The starting design is a helical minibinder of 76 residues, modelled against a DUF222 domain-containing protein from Intrasporangiaceae.

Target sequence: MTNASELLDRAAGHLHAAAHQVEKLGDLRDSLSLRAFAGQIRLNAAGLSGDPQPTDNQQVDWSIPEQLQAALDTLDEIPPLEGPPDLPMWAWHVADLVRSAKDIEAR

Starting binder sequence: SEDLKKLLKLFRKFNDAAEDGDEDELEDIYDAAKDLLKEAKGPDPRYYKLAKEAYDTISKVLQDNDSLDDLFRRRR

Folding the sequences together gives this model.
Amino acid sequence: MTNASELLDRAAGHLHAAAHQVEKLGDLRDSLSLRAFAGQIRLNAAGLSGDPQPTDNQQVDWSIPEQLQAALDTLDEIPPLEGPPDLPMWAWHVADLVRSAKDIEAR
Amino acid sequence: SEDLKKLLKLFRKFNDAAEDGDEDELEDIYDAAKDLLKEAKGPDPRYYKLAKEAYDTISKVLQDNDSLDDLFRRRR
Repeated sequence: MTNASELLDRAAGHLHAAAHQVEKLGDLRDSLSLRAFAGQIRLNAAGLSGDPQPTDNQQVDWSIPEQLQAALDTLDEIPPLEGPPDLPMWAWHVADLVRSAKDIEAR
Repeated sequence: SEDLKKLLKLFRKFNDAAEDGDEDELEDIYDAAKDLLKEAKGPDPRYYKLAKEAYDTISKVLQDNDSLDDLFRRRR
């Protein structure tokens, strides 16, 4: 029942949730780099889905890396021939976001 | 999509400059994002939307940072 478009929207929803968490942390710490990181996440979300806004996120207990990993896992559910031709590029960038978030968390 | 790769690369440079606190580079990247948005008014409406999102995001991040807010005032 779930098609590639729905999976892209769901992954974008996870990215928006992560960006919200990062932006709140950036605002709390007055951190330019965290605000920029949140923007990077939002840009990747916009690249995955033409839908203007994912609605909500029920995963309030997830860390930032777990939210981003959920987005990557969702993209990995998309059969390669059913996804957009640039899906591998987007997945690569989301994987990079997961690594960046883990580096930030480890600091 | 070569245009999309260029946009993502620009935003990567933005994140690096933000991490380094390189104000001159941030100003250059802001100007480059504006230029990309002007170029994006071509035939690809999806690229235009992404270029606008990138420009708006960069603008908001720079305006929200107190130490960099002065870059956008006329006293610079």

Helices 1 and 3 of the binder form most of the interface. Along helix 1, Leu4 and Leu8 lie against the target's Met89 and Trp90, while Phe11, Phe14 and Asn15 cover the target helix running through Ala36, Gly39, Gln40 and Leu43. Helix 3 follows that same target helix, with Leu50 near the target's Leu43 and Val61 near its Leu32.

All structures and binding effects here are computed, with none measured in the laboratory. Each variant is compared with the baseline, the best design up to that point.

## Variant 1: K60R

Lys60, in binder helix 3, forms a salt bridge with the target's Glu23. Introducing K60R is predicted to keep affinity about the same. Arginine retains the positive charge yet only grazes Glu23, and the binder's Leu8 loses contact with the target's Leu43. The salt bridge seems to contribute little, and the baseline stands.

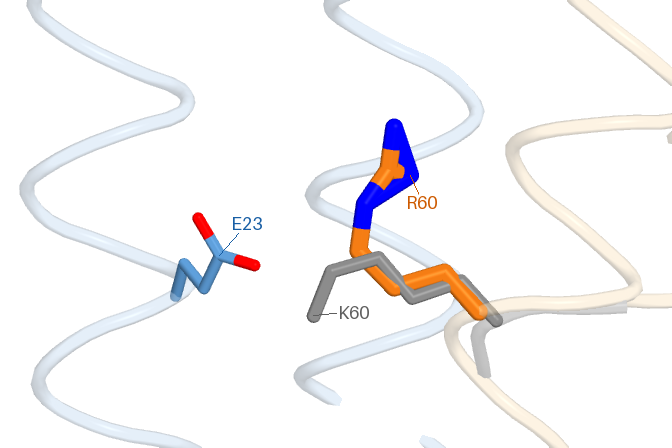
K60R near the target's Glu23, with the old side chain gray, the new one orange and target residues blue. Each close-up shows one of several predicted models, with close polar atoms joined by dashes; the text goes by what most predictions agree on, which may be fewer bonds.

## Variant 2: K49R

Lys49, also in helix 3, donates a hydrogen bond to the backbone of the target's Gly50. For K49R, the prediction is no real change in binding. Arginine bonds to the backbone of the target's Ala46 instead and rests against Gly50. The binder's Glu53 gains contact with Ala46, while its Leu8 and Ala54 leave the target's Leu43. These exchanges may cancel out, and Lys49 stays.

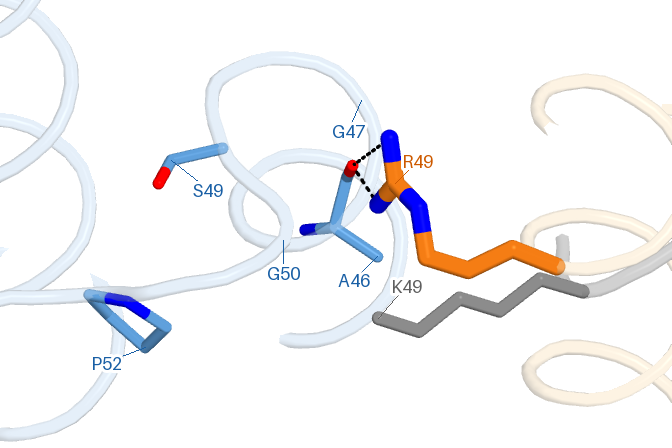
K49R with the target's Ala46, Gly47 and Gly50.

## Variant 3: L4Q+E53R

Leu4, in helix 1, touches the target's Met89 and Trp90, and Glu53, in helix 3, lies against its Leu43. Following L4Q+E53R, the binder is expected to bind about as strongly as before. Gln4 keeps only Met89, and Arg53 shifts to the target's Ala46. Elsewhere, the binder's Ala18 gains the target's Ser33, while Leu8 loses Leu43 and Lys60 loses its salt bridge. Both positions may tolerate long polar side chains, although opposing effects could be hidden in the pair. Neither is kept.

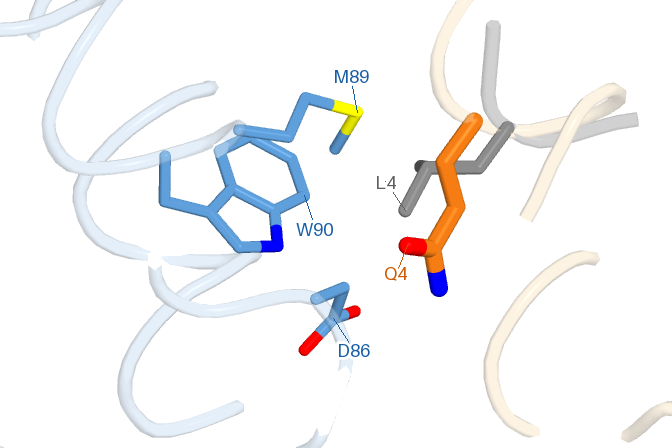
L4Q beside the target's Asp86, Met89 and Trp90.

## Variant 4: E19L

Glu19, in helix 1, just brushes the target's Ser33. What E19L does to predicted binding is leave it much as it is. Leucine makes fuller contact with Ser33, and the binder's Lys60 again loses its salt bridge. A small polar residue like serine probably offers leucine little hydrophobic surface to bury, so the extra contact earns little. Glu19 remains.

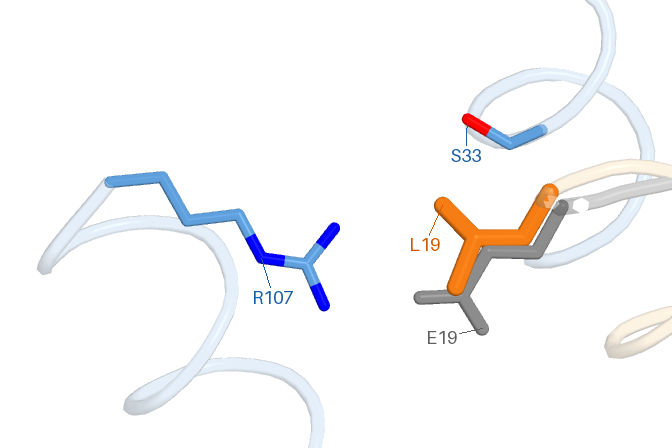
E19L with the target's Ser33 and Arg107.

## Variant 5: D64Q

Asp64, in helix 3, rests against the target's Arg35. D64Q probably leaves the modelled binding about as tight. The neutral glutamine makes the same contact, which suggests that a negative charge is unnecessary here despite the neighbouring arginine. The baseline is unchanged.

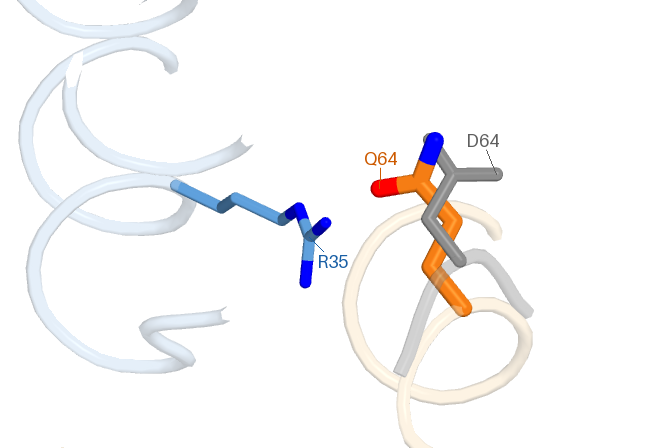
D64Q next to the target's Arg35.

## Variant 6: T57S

Thr57, in helix 3, sits against the target's Gly39. Introducing T57S raises the binder's predicted affinity. Serine, one methyl group smaller, hardly reaches Gly39. The binder's Asp64 also leaves the target's Arg35 and approaches the like-charged Glu23, so the contacts do not explain the gain. Possibly a smaller side chain lets the helices settle together more comfortably, since glycine leaves the target's backbone exposed. T57S enters the baseline.

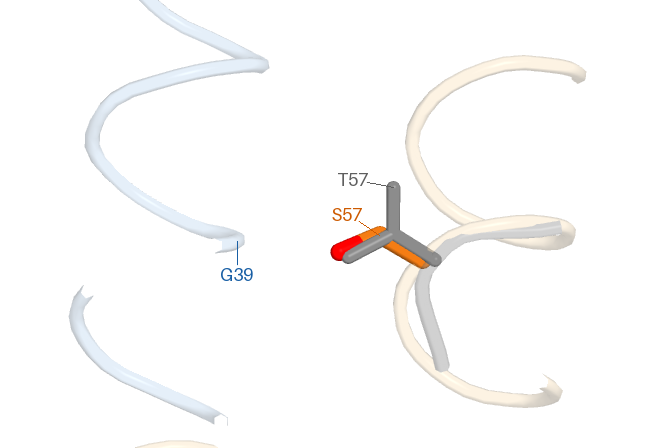
T57S facing the target's Gly39.

## Variant 7: L26E+N65Q

Leu26, in binder helix 2, and Asn65, in the loop after helix 3, each skim the target's Leu32. L26E+N65Q gives no appreciable change in computed binding. Glu26 has no lasting target contact, while the longer Gln65 settles against Leu32. The binder's Asp64 trades its proximity to Glu23 for a salt bridge with the target's Arg35, but Ala18 loses Leu32 and Asn15 fits less closely against the target's Gln40. Gains and losses may balance, and the pair is set aside.

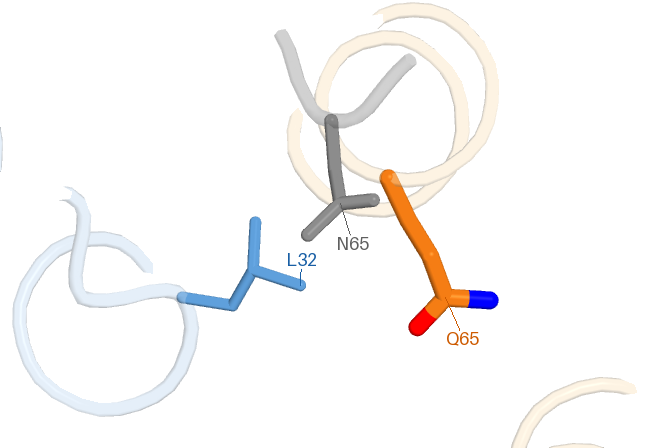
N65Q beside the target's Leu32.

## Variant 8: N15T

Asn15, in helix 1, touches the target's Ala36 and Gln40 and forms a hydrogen bond with the latter. Following N15T, the binder is predicted to bind much more strongly. Threonine preserves the bond to Gln40 and now contacts the target's Phe37. Its hydroxyl and methyl groups plausibly suit a site with an amide and an aromatic ring side by side.

The effects spread further: the binder's Lys5 reaches the target's Met89, Glu19 forms a salt bridge with the target's Arg107, and Asp64 moves clear of Glu23. Better seating of helix 1 as a whole may therefore be part of the gain. N15T joins T57S in the baseline.

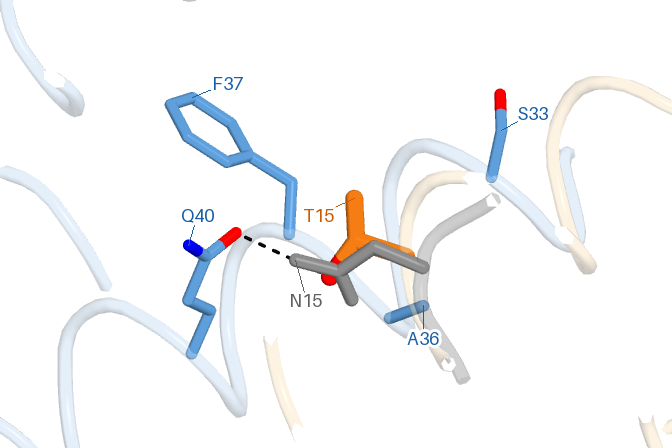
N15T among the target's Ser33, Ala36, Phe37 and Gln40.

## Variant 9: K5H+E53L

Lys5, in helix 1, now touches the target's Met89, and Glu53, in helix 3, still lies on its Leu43. What K5H+E53L does to binding, as modelled, is strengthen it. His5 keeps Met89 and adds both contact and a hydrogen bond with the target's His93. Leu53 presents a fully nonpolar side chain to Leu43, and the binder's Glu19 draws closer to the target's Ser33. Either the new bond or the better hydrophobic match could be responsible, and no variant separates them. Both substitutions are carried forward.

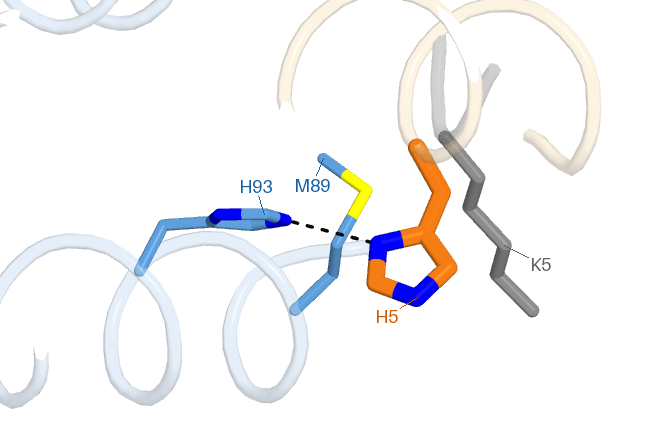
K5H with the target's Met89 and His93.

## Variant 10: R46K

Arg46, in helix 3, forms a hydrogen bond with the backbone of the target's Gly47 and a salt bridge with its Asp86. R46K probably leaves the binder just as tightly bound in the prediction. The shorter lysine keeps the backbone bond and leans on Gly47, but the salt bridge disappears. That bridge appears dispensable, at least when the backbone bond survives. Arg46 stays.

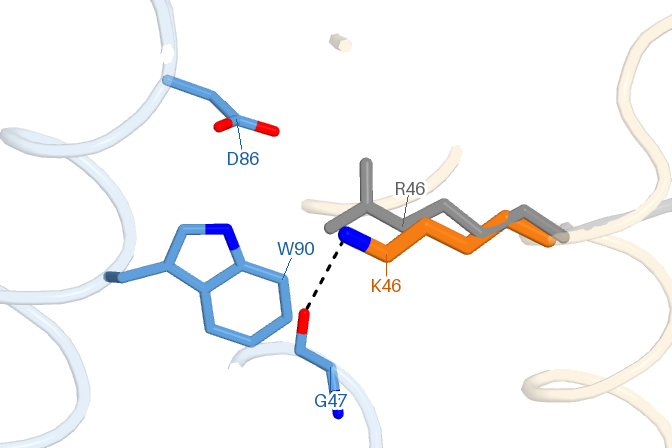
R46K near the target's Gly47, Asp86 and Trp90.

## Variant 11: E19D

The binder's Glu19 now touches the target's Ser33, forms a hydrogen bond with it and pairs with Arg107. Introducing E19D keeps the expected affinity roughly level. Aspartate loses the hydrogen bond but retains the Ser33 contact and the salt bridge, so the bond probably adds little. The baseline keeps glutamate.

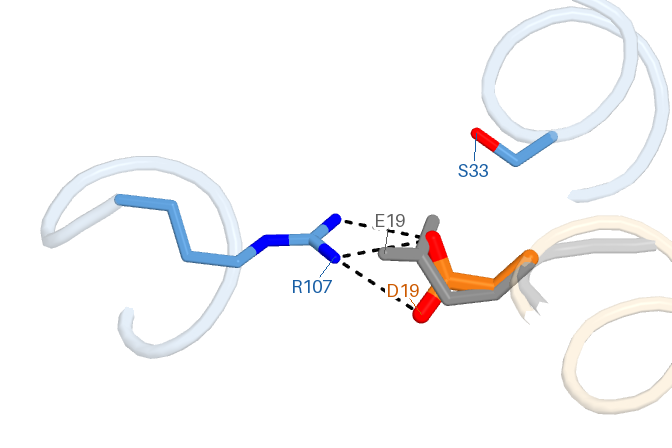
E19D with the target's Ser33 and Arg107.

## Variant 12: L4E+A18P

These positions lie toward opposite ends of helix 1, with Leu4 on the target's Met89 and Trp90, and Ala18 on its Leu32 and Ser33. The prediction for L4E+A18P is a far worse binder. Glu4 keeps Trp90 but loses Met89 and brings a negative charge close to the target's Asp86. Pro18 holds no consistent target contact. The binder's Glu19 and Arg46 lose their salt bridges and its Val61 leaves the target's Ala36, although Glu19 gains a bond to the Leu32 backbone and Arg46 leans on the target's Gly47.

Charge repulsion is one likely cause, consistent with neutral glutamine being tolerated at position 4 in variant 3. Distortion is another, since proline lacks the backbone NH that a helix uses for hydrogen bonding. Their shares cannot be separated, and both substitutions are discarded.

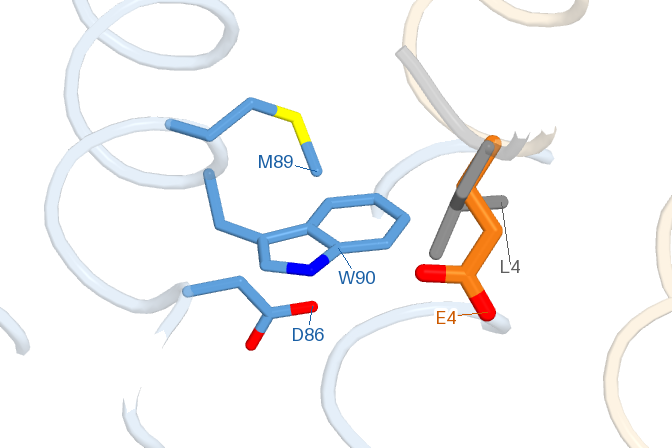
L4E beside the target's Asp86, Met89 and Trp90.

## Variant 13: D64H

In the current baseline, the binder's Asp64 only grazes the target's Arg35. Following D64H, predicted binding is about as strong as before. Histidine lies more fully against Arg35, but as with glutamine, the identity of this side chain seems to matter little. Asp64 is retained.

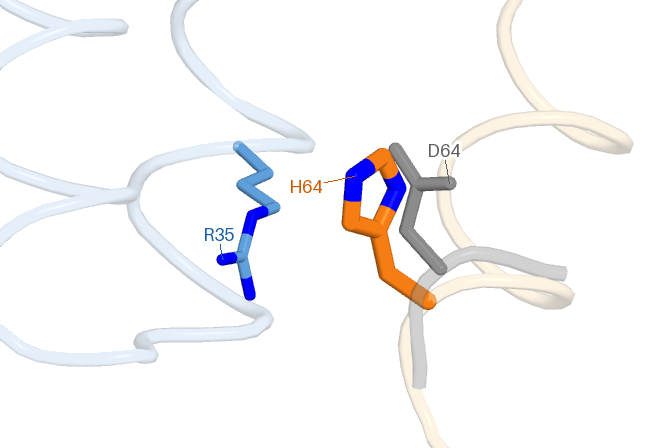
D64H next to the target's Arg35.

## Variant 14: R12K+D64H

Arg12, in helix 1, touches the target's Asp96 and forms a salt bridge with it, while the binder's Asp64 is at the fringe of Arg35. What R12K+D64H does to computed binding is leave it essentially as is. Lys12 preserves both interactions with Asp96, and His64 again meets Arg35. Since D64H alone is neutral, lysine appears to be an adequate partner for Asp96. Neither substitution is adopted.

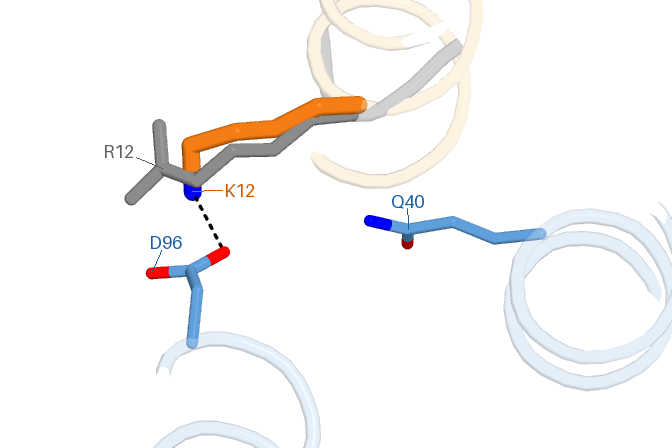
R12K with the target's Gln40 and Asp96.

## Variant 15: E19D+K60D

The binder's Glu19 engages the target's Ser33 and Arg107, whereas Lys60 no longer has a persistent target contact. E19D+K60D probably leaves modelled binding equally tight. Asp19 again keeps the salt bridge and Ser33 contact without the hydrogen bond, and Asp60 stays clear of the target. Tolerance of a charge reversal suggests that position 60 is now outside the working interface. The baseline stands.

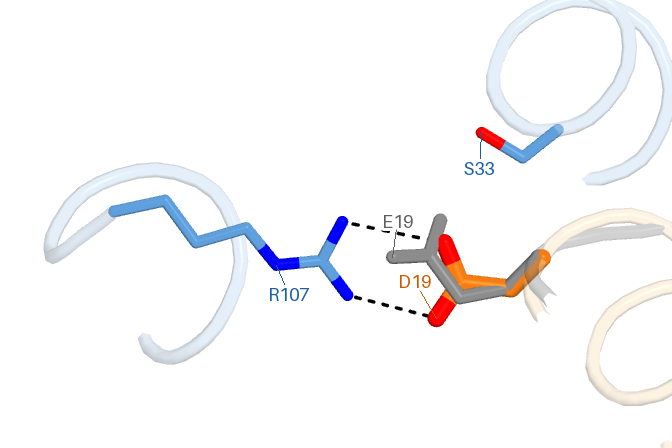
E19D near the target's Ser33 and Arg107.

## Variant 16: R12K

Here the binder's Arg12, the salt-bridge partner of the target's Asp96, changes alone. Introducing R12K is expected to maintain affinity. Lysine reproduces the contact and the bridge, supporting the inference that either basic residue serves. Arg12 stays.

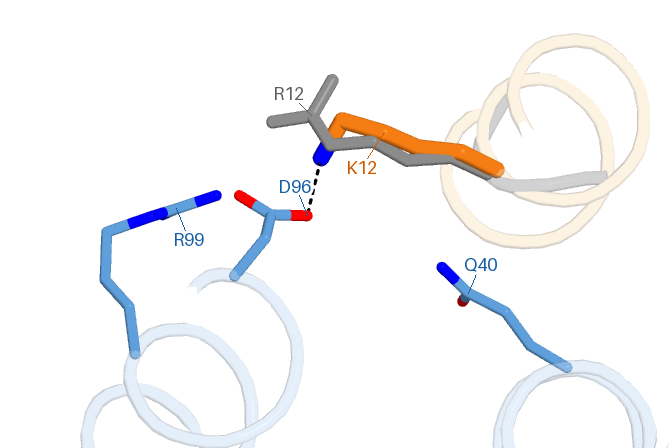
R12K with the target's Gln40, Asp96 and Arg99.

## Variant 17: L71E

Leu71, in binder helix 4, makes no regular contact with the target. L71E brings no meaningful change in predicted binding. Glutamate also stays out of reach, although the binder's nearby Leu68 loses the target's Leu32. Helix 4 seems to contribute little directly, and Leu71 remains.

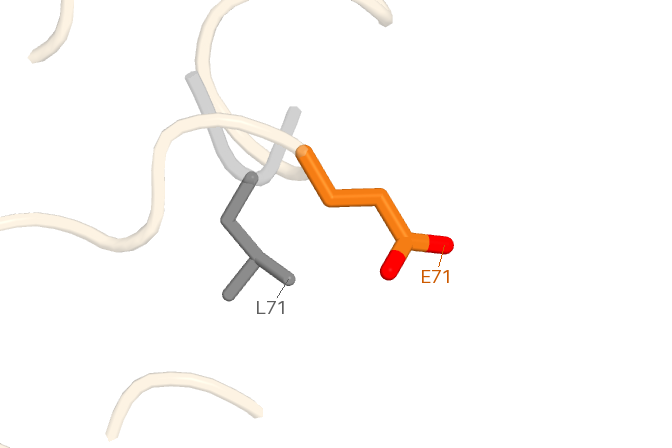
L71E, with no target residue close enough to be drawn.

## Variant 18: E19D+L26Q

The binder's Glu19 meets the target's Ser33 and Arg107, and Leu26, in helix 2, skims its Leu32. Following E19D+L26Q, the binder is modelled to bind about as strongly as before. Asp19 behaves as it did earlier, Gln26 remains marginal to Leu32, and the binder's Leu68 loses that residue. With E19D neutral alone, position 26 appears tolerant of a polar side chain. The pair is not kept.

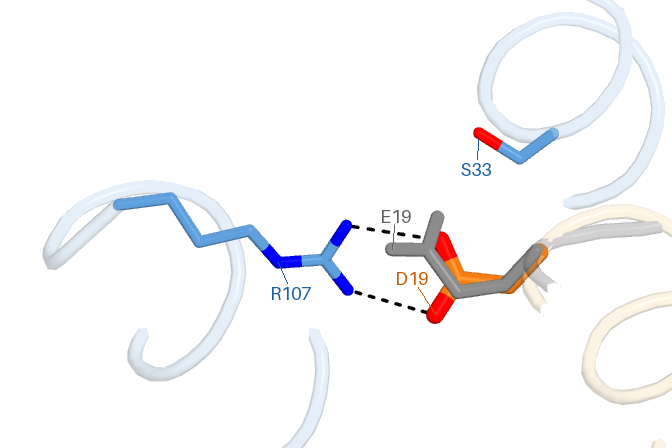
E19D beside the target's Ser33 and Arg107.

## Variant 19: N65S

The binder's loop residue Asn65 now rests against the target's Leu32. What N65S does to expected binding is leave it about where it is. The shorter serine scarcely reaches Leu32, and the binder's Leu68 loses it too. These peripheral contacts apparently carry little weight, and the baseline is unchanged.

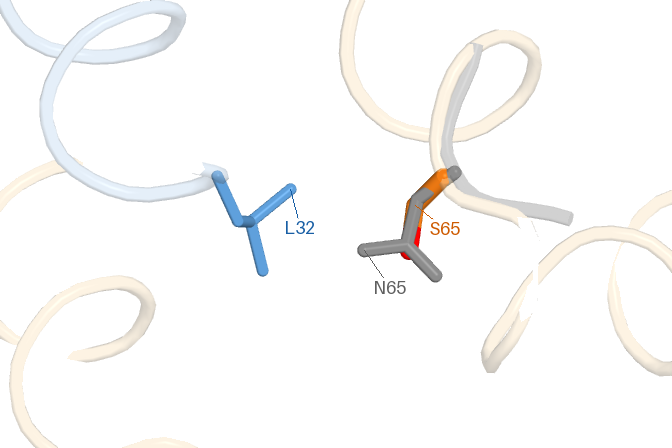
N65S near the target's Leu32.

## The resulting design

The best design carries K5H+N15T+E53L+T57S. It is predicted to bind far better than the starting design, and its modelled interface is a confident one.

Final binder sequence: SEDLHKLLKLFRKFTDAAEDGDEDELEDIYDAAKDLLKEAKGPDPRYYKLAKLAYDSISKVLQDNDSLDDLFRRRR

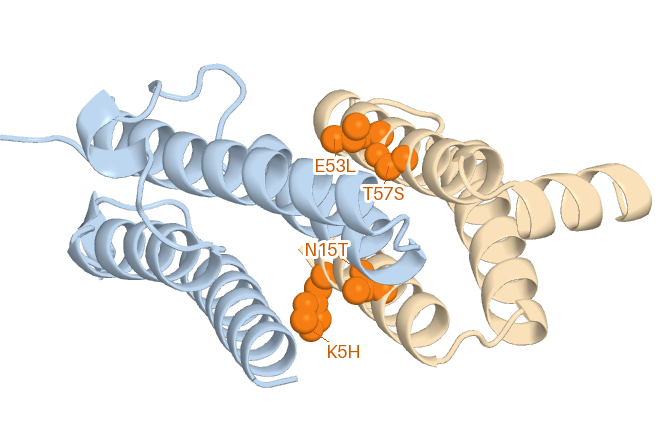
The whole final complex, with the target pale blue, the binder pale orange and side chains that differ from the start as orange spheres.

## What this target wants from a binder

The predictions favor a nonpolar core laid along the target helix from Ala36 to Leu43 and extending to Met89, Trp90 and His93. The binder's Leu4, Leu8, Phe11, Phe14, Leu50, Ala54 and Val61 supply it, although of these only Leu4 is varied.

Within that frame, the clearest predicted preference is threonine at binder position 15, touching the target's Phe37 while bonding to Gln40. Serine is favored over threonine at 57, opposite the target's Gly39. Histidine at 5, bonding to the target's His93, and leucine at 53, against its Leu43, are favored as a pair.

Around the core, either arginine or lysine serves at binder positions 12 and 46. Either acidic residue at 19 pairs with the target's Arg107, though leucine is tolerated there in the starting design. The substitutions tried at 26, 49, 60, 64, 65 and 71 make little predicted difference. What the predictions warn against is the combination of an acid at position 4, close to the target's Asp86, and a proline at 18, within helix 1.